# Substitutions in a nanobody against ribosome-binding factor A

The target, ribosome-binding factor A from Blattabacterium: MGPKYKVVQFYNIIFPITSFLKIFFVFYLYSQKKSDEIMKDLIRNERLSSIFFIEIAEILNQEIFYSESKNKFLVTLIRICMSPDMNLIKGYVSIYPFLDKKTLEFIRFQSRFYRKLLSKRLRYRVKKIPKLDFYASV

The starting nanobody: QVQLVESGGGLVRPGGSLRLSCAASGSISRFYEVGWYRQAPGKQRELVARILFDGDTKYADSVKGRFTISRDNAKNAVYLQMNSLKPEDTAVYYCNAKLLTRSGREYWGQGTQVTVSS

This is the structural model for those sequences.
Amino acid sequence: MGPKYKVVQFYNIIFPITSFLKIFFVFYLYSQKKSDEIMKDLIRNERLSSIFFIEIAEILNQEIFYSESKNKFLVTLIRICMSPDMNLIKGYVSIYPFLDKKTLEFIRFQSRFYRKLLSKRLRYRVKKIPKLDFYASV
Amino acid sequence: QVQLVESGGGLVRPGGSLRLSCAASGSISRFYEVGWYRQAPGKQRELVARILFDGDTKYADSVKGRFTISRDNAKNAVYLQMNSLKPEDTAVYYCNAKLLTRSGREYWGQGTQVTVSS
């Protein structure tokens, strides 16, 4: 029963364990591959969201301003929320000195115009320009 | 670079009607406010009527009930229907459009003469 018996017993144990390890290793690699894909999508989405935020904020800053004689309001983009399919960006704005409904309604009315400007600014940088809509920030 | 061109002015008898038109070279949907001002000889220019982007209107007291402002974004035009015209309505009528922009930019047309006379 010396070396041959040990080898046979070792084989029986190793073969079942090796088969389970191969199955777990395949599931492990699949899980890591899926995790990496999710992480790549999250990073890309964060980069796109940052690009959109900056450019939309610049558009609002150039197209809207506060003035005692003409316009009484300062509009600041606080954040955006982009839909997963990139069909819509919700922009949340702060309006100072108070939330003027007419000013917010006008910003919303201009959403297609602002999207045109966004498209011009991001030409050759971004494949898809979502629709825009605007809401008051709470 | 928006140009406003008025039309529809002319001579009309008291009690008559005229319809002024203002054509814009660019989209009037960009403007927060569009409207009509008038200036009689020796007087300051005064607001006659204005309409906001959402259709909200305002009229001078002297024209309420007689004048109606409207806008047609598809035709890039603003209209002033003037009914029951009086000699004191005689003036040069100017189209005006105001943006809600950093510069507070507004645009003026060249004006159209309206004369109400027997």
């Amino acid at each position: 029963m010396g070396p041959k018996y040990k080898v046979v017993q070792f084989y029986n144990i190793i073969f079942p364990i090796t088969s389970f390890l191969k199955i777990f290793f395949v599931f492990y690699l699949y899980s890591q591959k899926k995790s990496d894909e999710i992480m790549k999508d999250l990073i890309r989405n964060e980069r796109l969201s940052s690009i959109f935020f900056i450019e939309i904020a610049e558009i609002l800053n150039q197209e809207i301003f506060y003035s005692e004689s003409k316009n009484k309001f300062l509009v600041t983009l606080i954040r955006i929320c982009m839909s997963p399919d990139m069909n819509l960006i919700k922009g949340y704005v702060s309006i100072y000195p108070f939330l003027d409904k007419k000013t917010l309604e006008f910003i919303r009315f201009q959403s297609r115009f602002y999207r045109k400007l966004l498209s011009k600014r991001l030409r050759y940088r971004v494949k898809k320009i979502p629709k825009l809509d605007f809401y008051a920030s709470v | 670079q928006v140009q406003l061109v008025e039309s529809g002015g002319g001579l009309v008898r008291p009690g008559g009607s005229l319809r002024l038109s203002c054509a814009a070279s660019g989209s009037i949907s960009r403007f927060y406010e569009v409207g009509w001002y008038r200036q009689a000889p020796g007087k300051q220019r005064e607001l006659v009527a204005r309409i906001l982007f959402d259709g909200d209107t305002k009229y001078a007291d002297s024209v309420k009930g007689r004048f109606t402002i409207s806008r047609d974004n598809a035709k890039n035009a603003v209209y002033l229907q003037m009914n029951s015209l009086k000699p004191e309505d005689t003036a040069v009528y100017y189209c005006n459009a105001k943006l809600l922009t950093r510069s507070g930019r507004e645009y003026w047309g060249q004006g159209t003469q309206v004369t109400v006379s027997s």

The site centres on a helix carrying the target's Phe106, Phe109 and Phe113, with Lys102, Glu105 and Gln110 alongside. The nanobody's first two binding loops, CDR1 and CDR2, rest on this helix, while CDR3 also reaches the target stretch from Glu63 to Asn71.

Every structure and outcome here comes from a model's prediction, not from an experiment. Each mutant is built on and compared with the parent sequence, the best design up to that point. Residues belong to the nanobody unless marked as the target's.

## Phenylalanine 31 to tyrosine, phenylalanine 53 to methionine, leucine 100 to valine

Phe31 in CDR1 grazes target Phe106. Phe53 in CDR2 lies against target Glu105, Phe106 and Phe109, and Leu100 in CDR3 against target Asn71 and Phe106. These substitutions are likely a large setback. The model cannot place the mutant reliably. Losing a flat ring among the target's aromatics may matter, but the three effects cannot be separated.

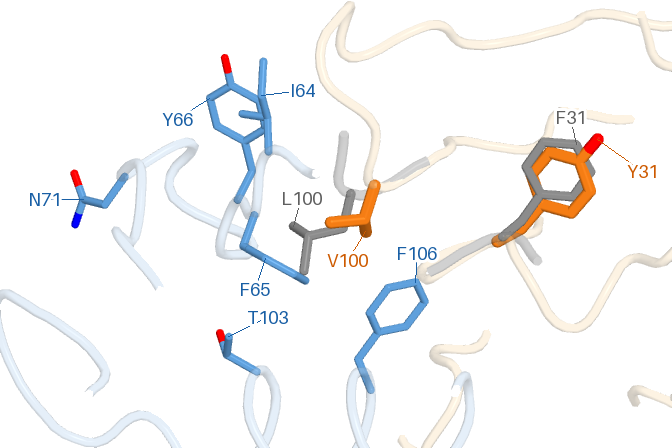
Leucine 100 to valine and phenylalanine 31 to tyrosine, with old side chains gray, new ones orange, and target residues, including Phe65, Asn71 and Phe106, blue. Only one of the repeated predictions is pictured each time, with dashes for its possible hydrogen bonds; some don't hold up in repeat predictions, and the text doesn't count them.

## Aspartate 54 to leucine, threonine 101 to arginine, arginine 102 to leucine

Asp54 in CDR2 forms a salt bridge with target Lys102, though it also sits near the negative target Glu105. In CDR3, Thr101 touches target Glu63 and Arg102 touches target Phe65. In this mutant, the predicted interaction is weakened. No dependable pose emerges, but leucine cannot keep the salt bridge, which is one plausible cost.

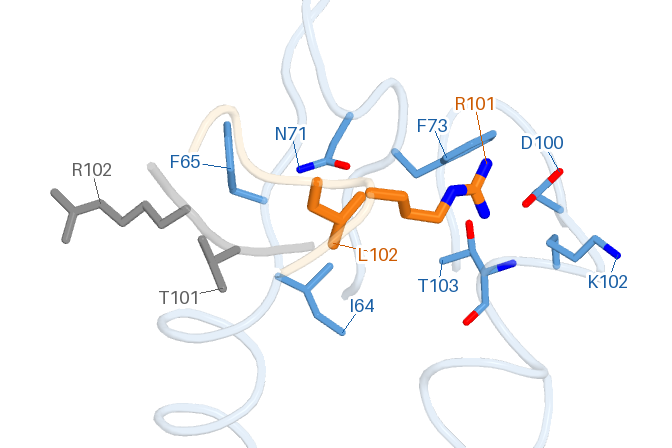
Arginine 102 to leucine and threonine 101 to arginine, overlaid on the parent's pose near target Phe65, Asn71 and Phe73.

## Serine 103 to aspartate

Ser103 in CDR3 only brushes target Phe65. Per the model, binding moves neither up nor down, and the parent sequence stays. Aspartate skims target Phe65 and Ser67, while Leu100 loses contact with target Asn71. Position 103 seems too peripheral for the charge to count.

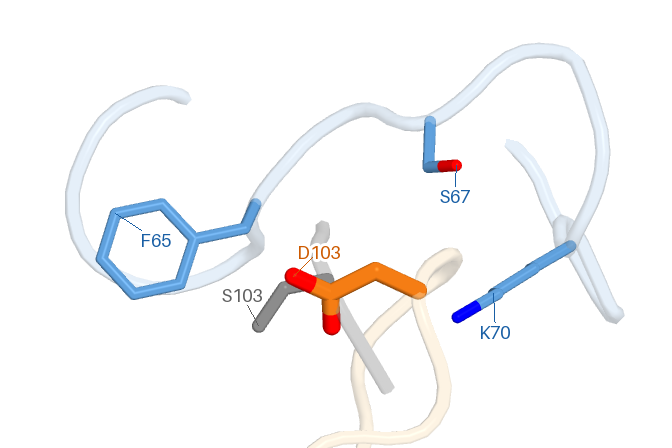
Serine 103 to aspartate near target Phe65, Ser67 and Lys70, with the parent overlaid on the new pose.

## Arginine 30 to tyrosine, tyrosine 32 to arginine

Let's talk about this exchange within CDR1, where Arg30 leans on target Phe113 and Tyr32 on target Lys102 and Phe106. It is predicted to hurt binding. The mutant's placement is uncertain, but arginine at 32 would bring a positive charge toward the target lysine while removing an aromatic contact.

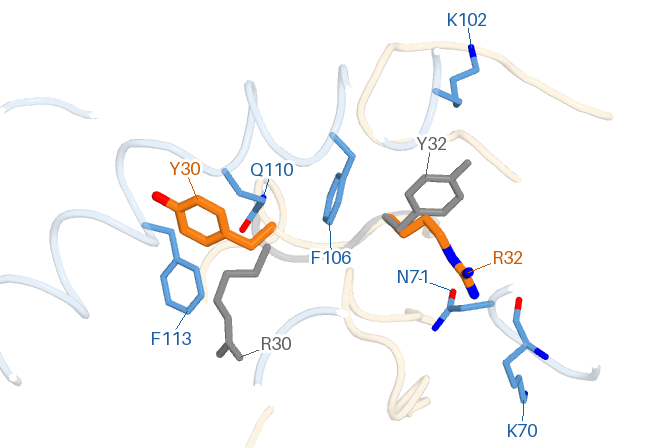
Arginine 30 to tyrosine and tyrosine 32 to arginine, overlaid on the parent's pose near target Lys102, Phe106 and Phe113.

## Arginine 30 to leucine

Arg30 rests against target Phe113. Substituting leucine is likely a wash, and it is not carried forward. Leucine meets the same ring, while Leu100 slips off target Asn71. In this parent, a hydrocarbon side chain apparently serves that ring as well as a charged one.

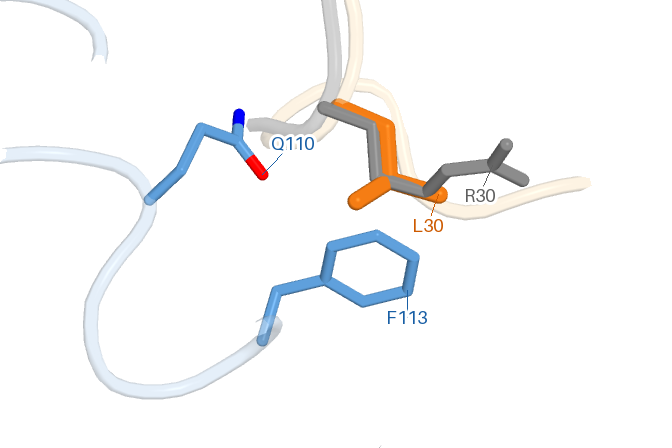
Arginine 30 to leucine beside target Gln110 and Phe113.

## Serine 29 to lysine, glycine 104 to alanine

Ser29 in CDR1 hydrogen-bonds through its backbone to target Gln110, and Gly104 in CDR3 has no lasting partner. In this mutant, the modelled interaction is preserved, and the parent stands. Lys29 keeps the bond, as expected for a backbone contact, and reaches target Phe109. Ala104 grazes target Tyr66, and Leu100 loses target Asn71. These shifts may be minor or may cancel.

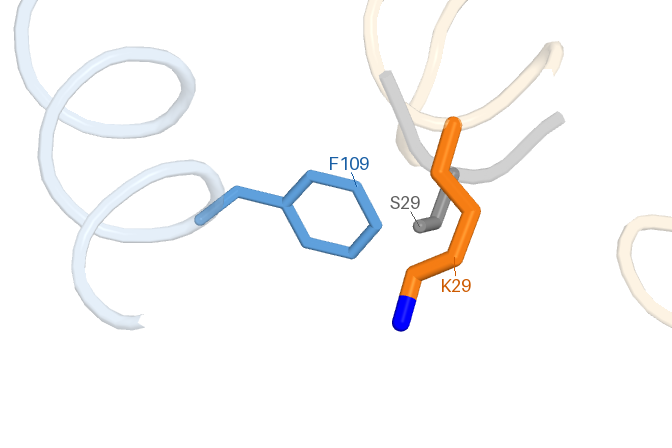
Serine 29 to lysine beside target Phe109.

## Aspartate 54 to glutamate, leucine 100 to aspartate, arginine 102 to tyrosine

Asp54 pairs with target Lys102, Leu100 contacts target Asn71 and Phe106, and Arg102 meets target Phe65. Computed binding moves downward, and the model settles on no clear pose. Glutamate conserves the charge at 54, so one suspect is Asp100, which would put a carboxylate against a nonpolar ring.

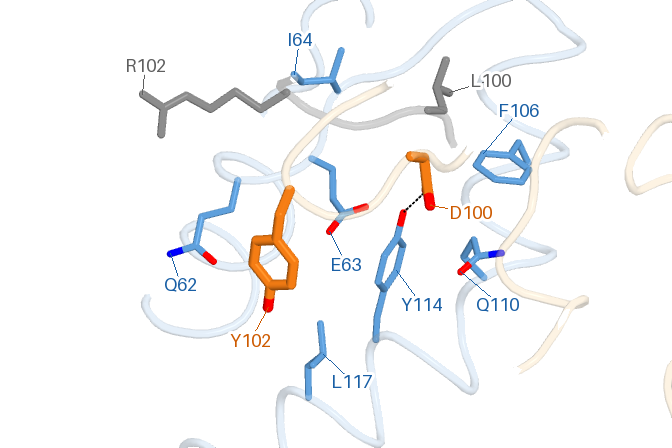
Leucine 100 to aspartate and arginine 102 to tyrosine near target Glu63, Phe106 and Tyr114.

## Serine 29 to alanine, aspartate 54 to serine, threonine 101 to tyrosine

Consider a substitution in each loop: Ser29 bonds to target Gln110, Asp54 pairs with target Lys102, and Thr101 touches target Glu63. Together they are expected to hurt binding. There are no trustworthy new contacts to read, though the missing charge at 54 or the added bulk at 101 could contribute.

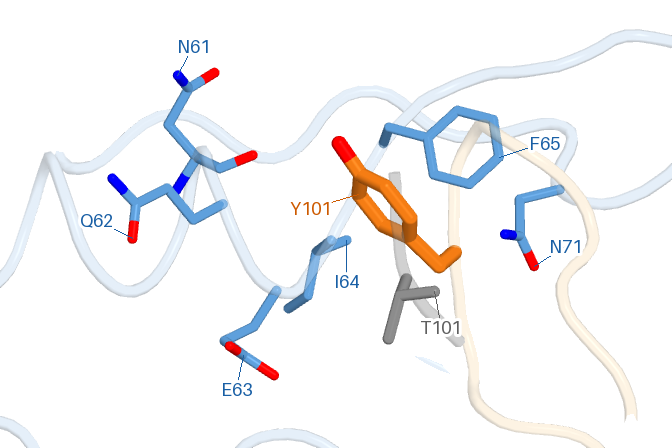
Threonine 101 to tyrosine, overlaid on the parent's pose near target Glu63, Ile64 and Phe65.

## Aspartate 54 to arginine, aspartate 56 to leucine, serine 103 to alanine

Both CDR2 aspartates form salt bridges with target Lys102, while Ser103 skims target Phe65. This combination is likely a setback. The resulting geometry is unreliable, but removing both acids and adding a positive charge would plausibly turn attraction to the lysine into repulsion.

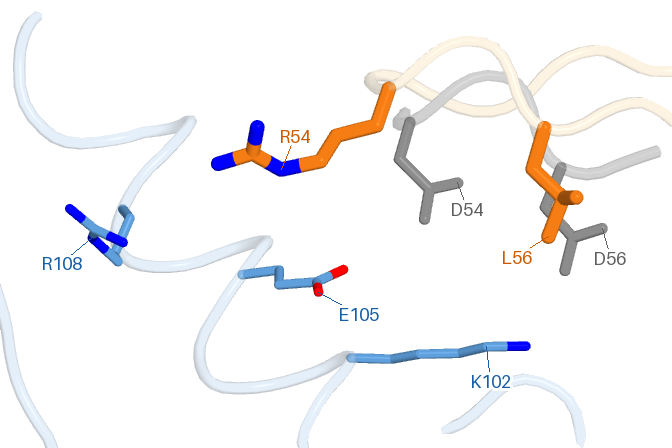
Aspartate 54 to arginine and aspartate 56 to leucine near target Lys102, Glu105 and Arg108.

## Leucine 100 to proline

Leu100 sits against target Asn71 and Phe106. In the proline mutant, the predicted interaction is greatly strengthened, and this becomes the parent sequence.

Pro100 nestles against target Phe65 and Phe106. Arg102 leaves target Phe65 and hydrogen-bonds to target Asn61, including its backbone, while Arg50 in CDR2 gains a salt bridge with target Glu68. Proline restricts the backbone and offers a compact ring that suits aromatic neighbours. The distant changes suggest that it reshapes CDR3 and lets the nanobody seat differently.

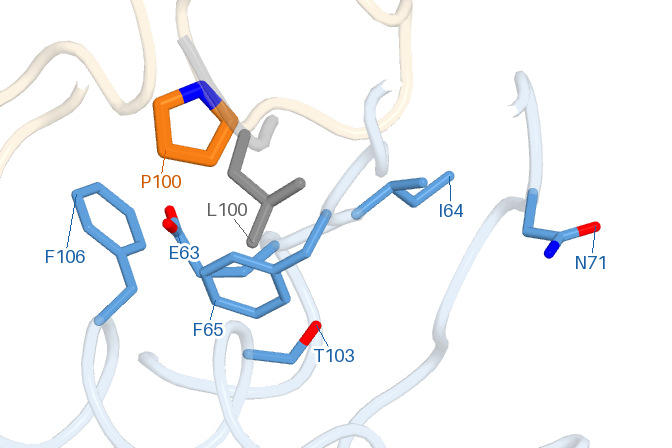
Leucine 100 to proline among target Ile64, Phe65, Asn71 and Phe106.

## Phenylalanine 31 to aspartate, phenylalanine 53 to isoleucine

Phe31 lightly touches target Phe106, and Phe53 covers target Glu105, Phe106 and Phe109. Per the model, binding falls sharply relative to the new parent, with no convincing pose. Branched isoleucine may fit the helix poorly, and aspartate brings charge toward a hydrophobic patch.

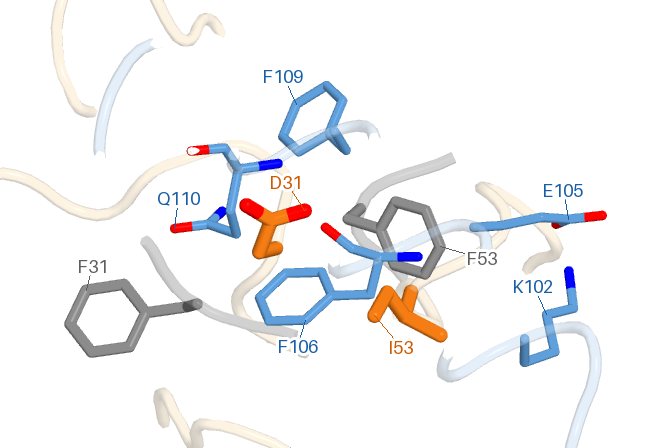
Phenylalanine 53 to isoleucine and phenylalanine 31 to aspartate, overlaid on the parent's pose near target Glu105, Phe106 and Phe109.

## Arginine 30 to leucine, phenylalanine 53 to threonine, proline 100 to methionine

Let's look at what these positions do now. Arg30 has a salt bridge with target Glu63, a hydrogen bond to target Gln110 and contact with target Phe113. Phe53 lies on the helix, and Pro100 against target Phe65 and Phe106. Replacing them is predicted to hurt binding badly, and the pose becomes uncertain. Leucine at 30 is tolerated in the starting design, which points toward the other two substitutions, although Arg30 may matter more in this parent.

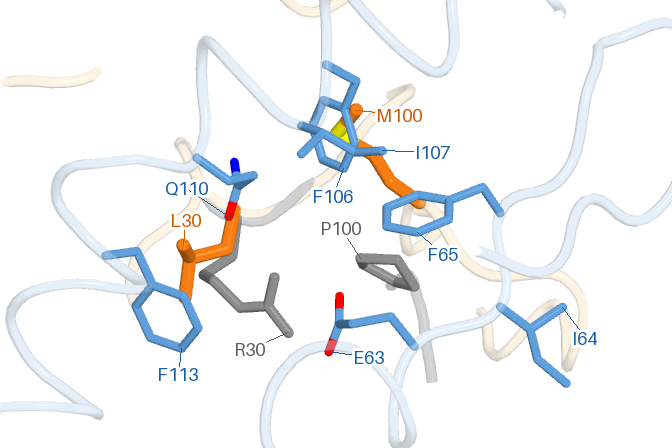
Arginine 30 to leucine and proline 100 to methionine, overlaid on the parent's pose near target Glu63, Phe65, Phe106 and Phe113.

## Arginine 50 to tyrosine, aspartate 54 to tyrosine, arginine 102 to methionine

Arg50 and Asp54 pair with target Glu68 and Lys102, respectively. Arg102 hydrogen-bonds to target Asn61 and Gln62 and touches target Ile64. This set is likely a major setback. The model finds no reliable arrangement, perhaps because neutral tyrosines can sustain neither salt bridge.

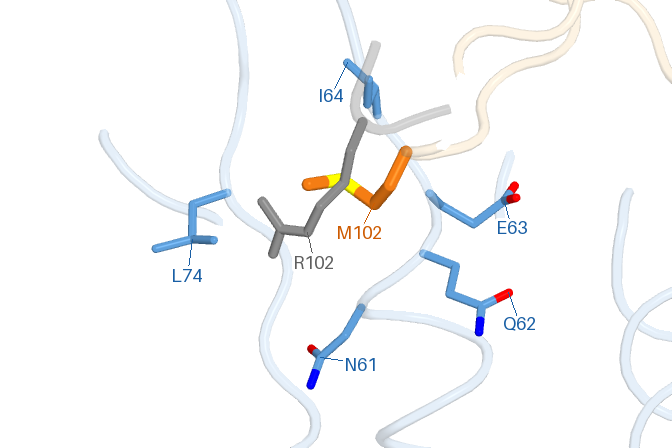
Arginine 102 to methionine near target Asn61, Gln62 and Ile64.

## Serine 29 to phenylalanine, proline 100 to glycine, arginine 102 to serine

Ser29 meets target Phe109 and Gln110, Pro100 meets target Phe65 and Phe106, and Arg102 runs along target Asn61, Gln62 and Ile64. In this mutant, the computed interaction is much weakened, and its contacts cannot be assigned. Glycine gives up both proline's ring and its rigidity, a plausible cause, though crowding at 29 is also possible.

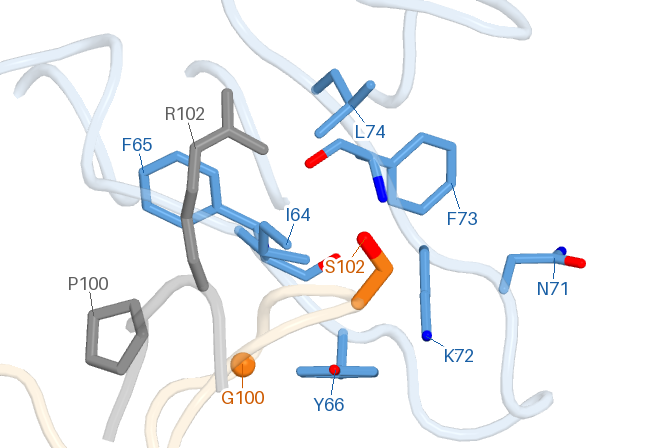
Arginine 102 to serine and proline 100 to glycine, overlaid on the parent's pose near target Ile64, Phe65 and Tyr66.

## Leucine 52 to tyrosine, threonine 101 to leucine, serine 103 to methionine

All three make glancing contacts: Leu52 in CDR2 with target Glu68 and Lys102, Thr101 with target Gln62, Ile64 and Tyr66, and Ser103 with target Tyr66. Predicted binding moves downward.

Tyr52 hydrogen-bonds to target Glu68 and, along with Tyr32 and Phe53, presses on target Lys102. Leu101 contacts target Glu63, and Met103 grazes target Ile64. However, Arg30 loses its salt bridge with target Glu63, and Arg102 its bonds to target Asn61. The bulkier side chains may displace more useful contacts than they add.

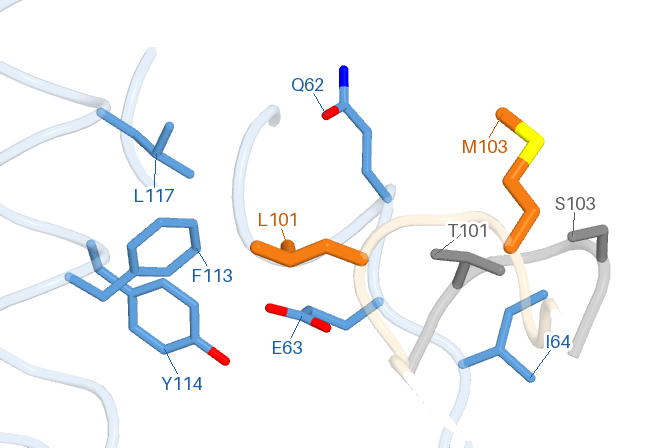
Threonine 101 to leucine and serine 103 to methionine near target Gln62, Glu63 and Ile64.

## Serine 103 to glycine

Let's talk about removing the Ser103 side chain, at a position that just reaches target Tyr66. Modelled binding is essentially unchanged, so the parent is retained. Glycine brushes target Ile64 instead, again suggesting a marginal position.

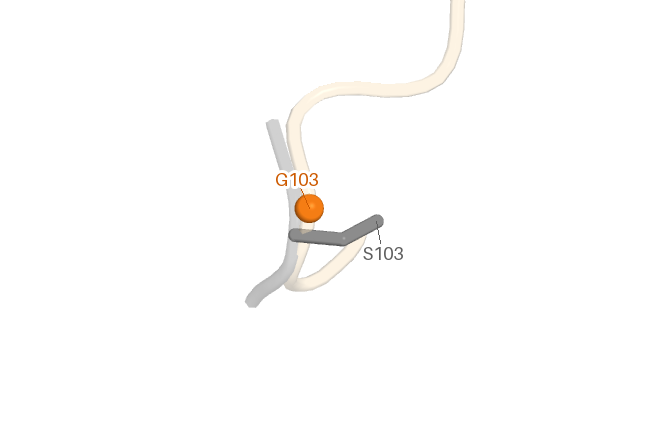
Serine 103 to glycine, with no target residue near enough to draw.

## Lysine 98 to arginine, arginine 102 to serine

Lys98 in CDR3 has no consistent target contact, whereas Arg102 bonds to target Asn61 and Gln62 and lies against target Ile64. The pair is likely an improvement, and both substitutions enter the parent sequence. Arg98 only grazes target Tyr66, and Ser102 skims target Gln62 and Ile64. These contacts do not explain the gain, but the hydrogen bonds of Arg102 appear dispensable here.

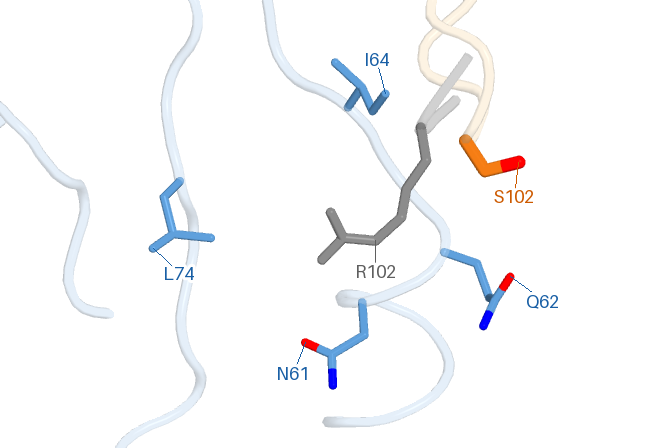
Arginine 102 to serine near target Asn61, Gln62, Ile64 and Leu74.

## Threonine 101 to glycine, serine 103 to glycine, arginine 105 to lysine

Thr101 shares a backbone-to-backbone hydrogen bond with target Ile64. Ser103 and Arg105, also in CDR3, have no steady partner in this parent. In the mutant, the predicted interaction is strengthened, and all three substitutions are kept.

The Gly101 backbone bonds to target Glu63, Gly103 brushes target Ile64 and Tyr66, and Lys105 remains unengaged. Tyr32 now rests on target Lys102 and Arg98 on target Tyr66. The glycines may let the loop settle around Pro100, though no single substitution can be credited.

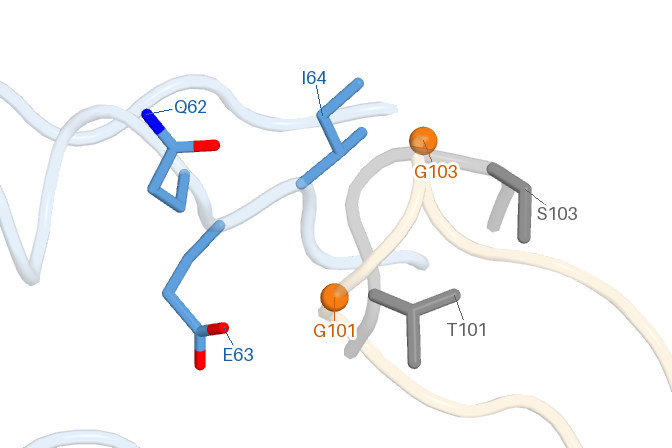
Threonine 101 to glycine and serine 103 to glycine near target Gln62, Glu63 and Ile64.

## The resulting nanobody

The best design overall carries Arg98, Pro100, Gly101, Ser102, Gly103 and Lys105, all in CDR3. It is predicted to bind far better than the start, with a confidently modelled interface.

Its sequence: QVQLVESGGGLVRPGGSLRLSCAASGSISRFYEVGWYRQAPGKQRELVARILFDGDTKYADSVKGRFTISRDNAKNAVYLQMNSLKPEDTAVYYCNARLPGSGGKEYWGQGTQVTVSS

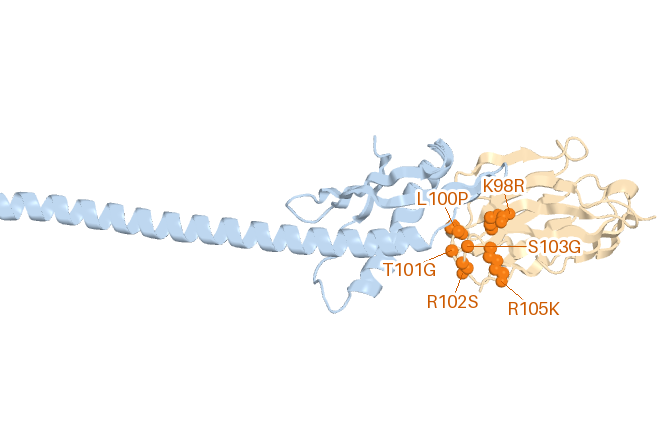
The whole final complex, with the target pale blue, the nanobody pale orange, and side chains that differ from the start as orange spheres.

## What this target wants from a binder

The predictions favor rings against the target's aromatic patch. Proline at 100, lying on target Phe65 and Phe106 with a backbone bond to target Ile64, is the only gain traced to a single substitution. Phe53 and Tyr32 cover the helix around target Lys102 and Phe106.

Around that core, they favor complementary charges: Asp54 for target Lys102, Arg50 for target Glu68, and Arg30 for target Glu63, although leucine at 30 does as well in the starting design. Position 29 holds target Gln110 through its backbone and can accommodate lysine. In CDR3, the favored combination is arginine at 98 against target Tyr66, with small residues from 101 to 103.

The predictions argue against replacing Phe53, Asp54 or Pro100, bringing positive charge toward target Lys102, and adding bulk at 101. Each of these cautions comes from mutants with several substitutions, so they are less certain than the case for proline in place of leucine at 100.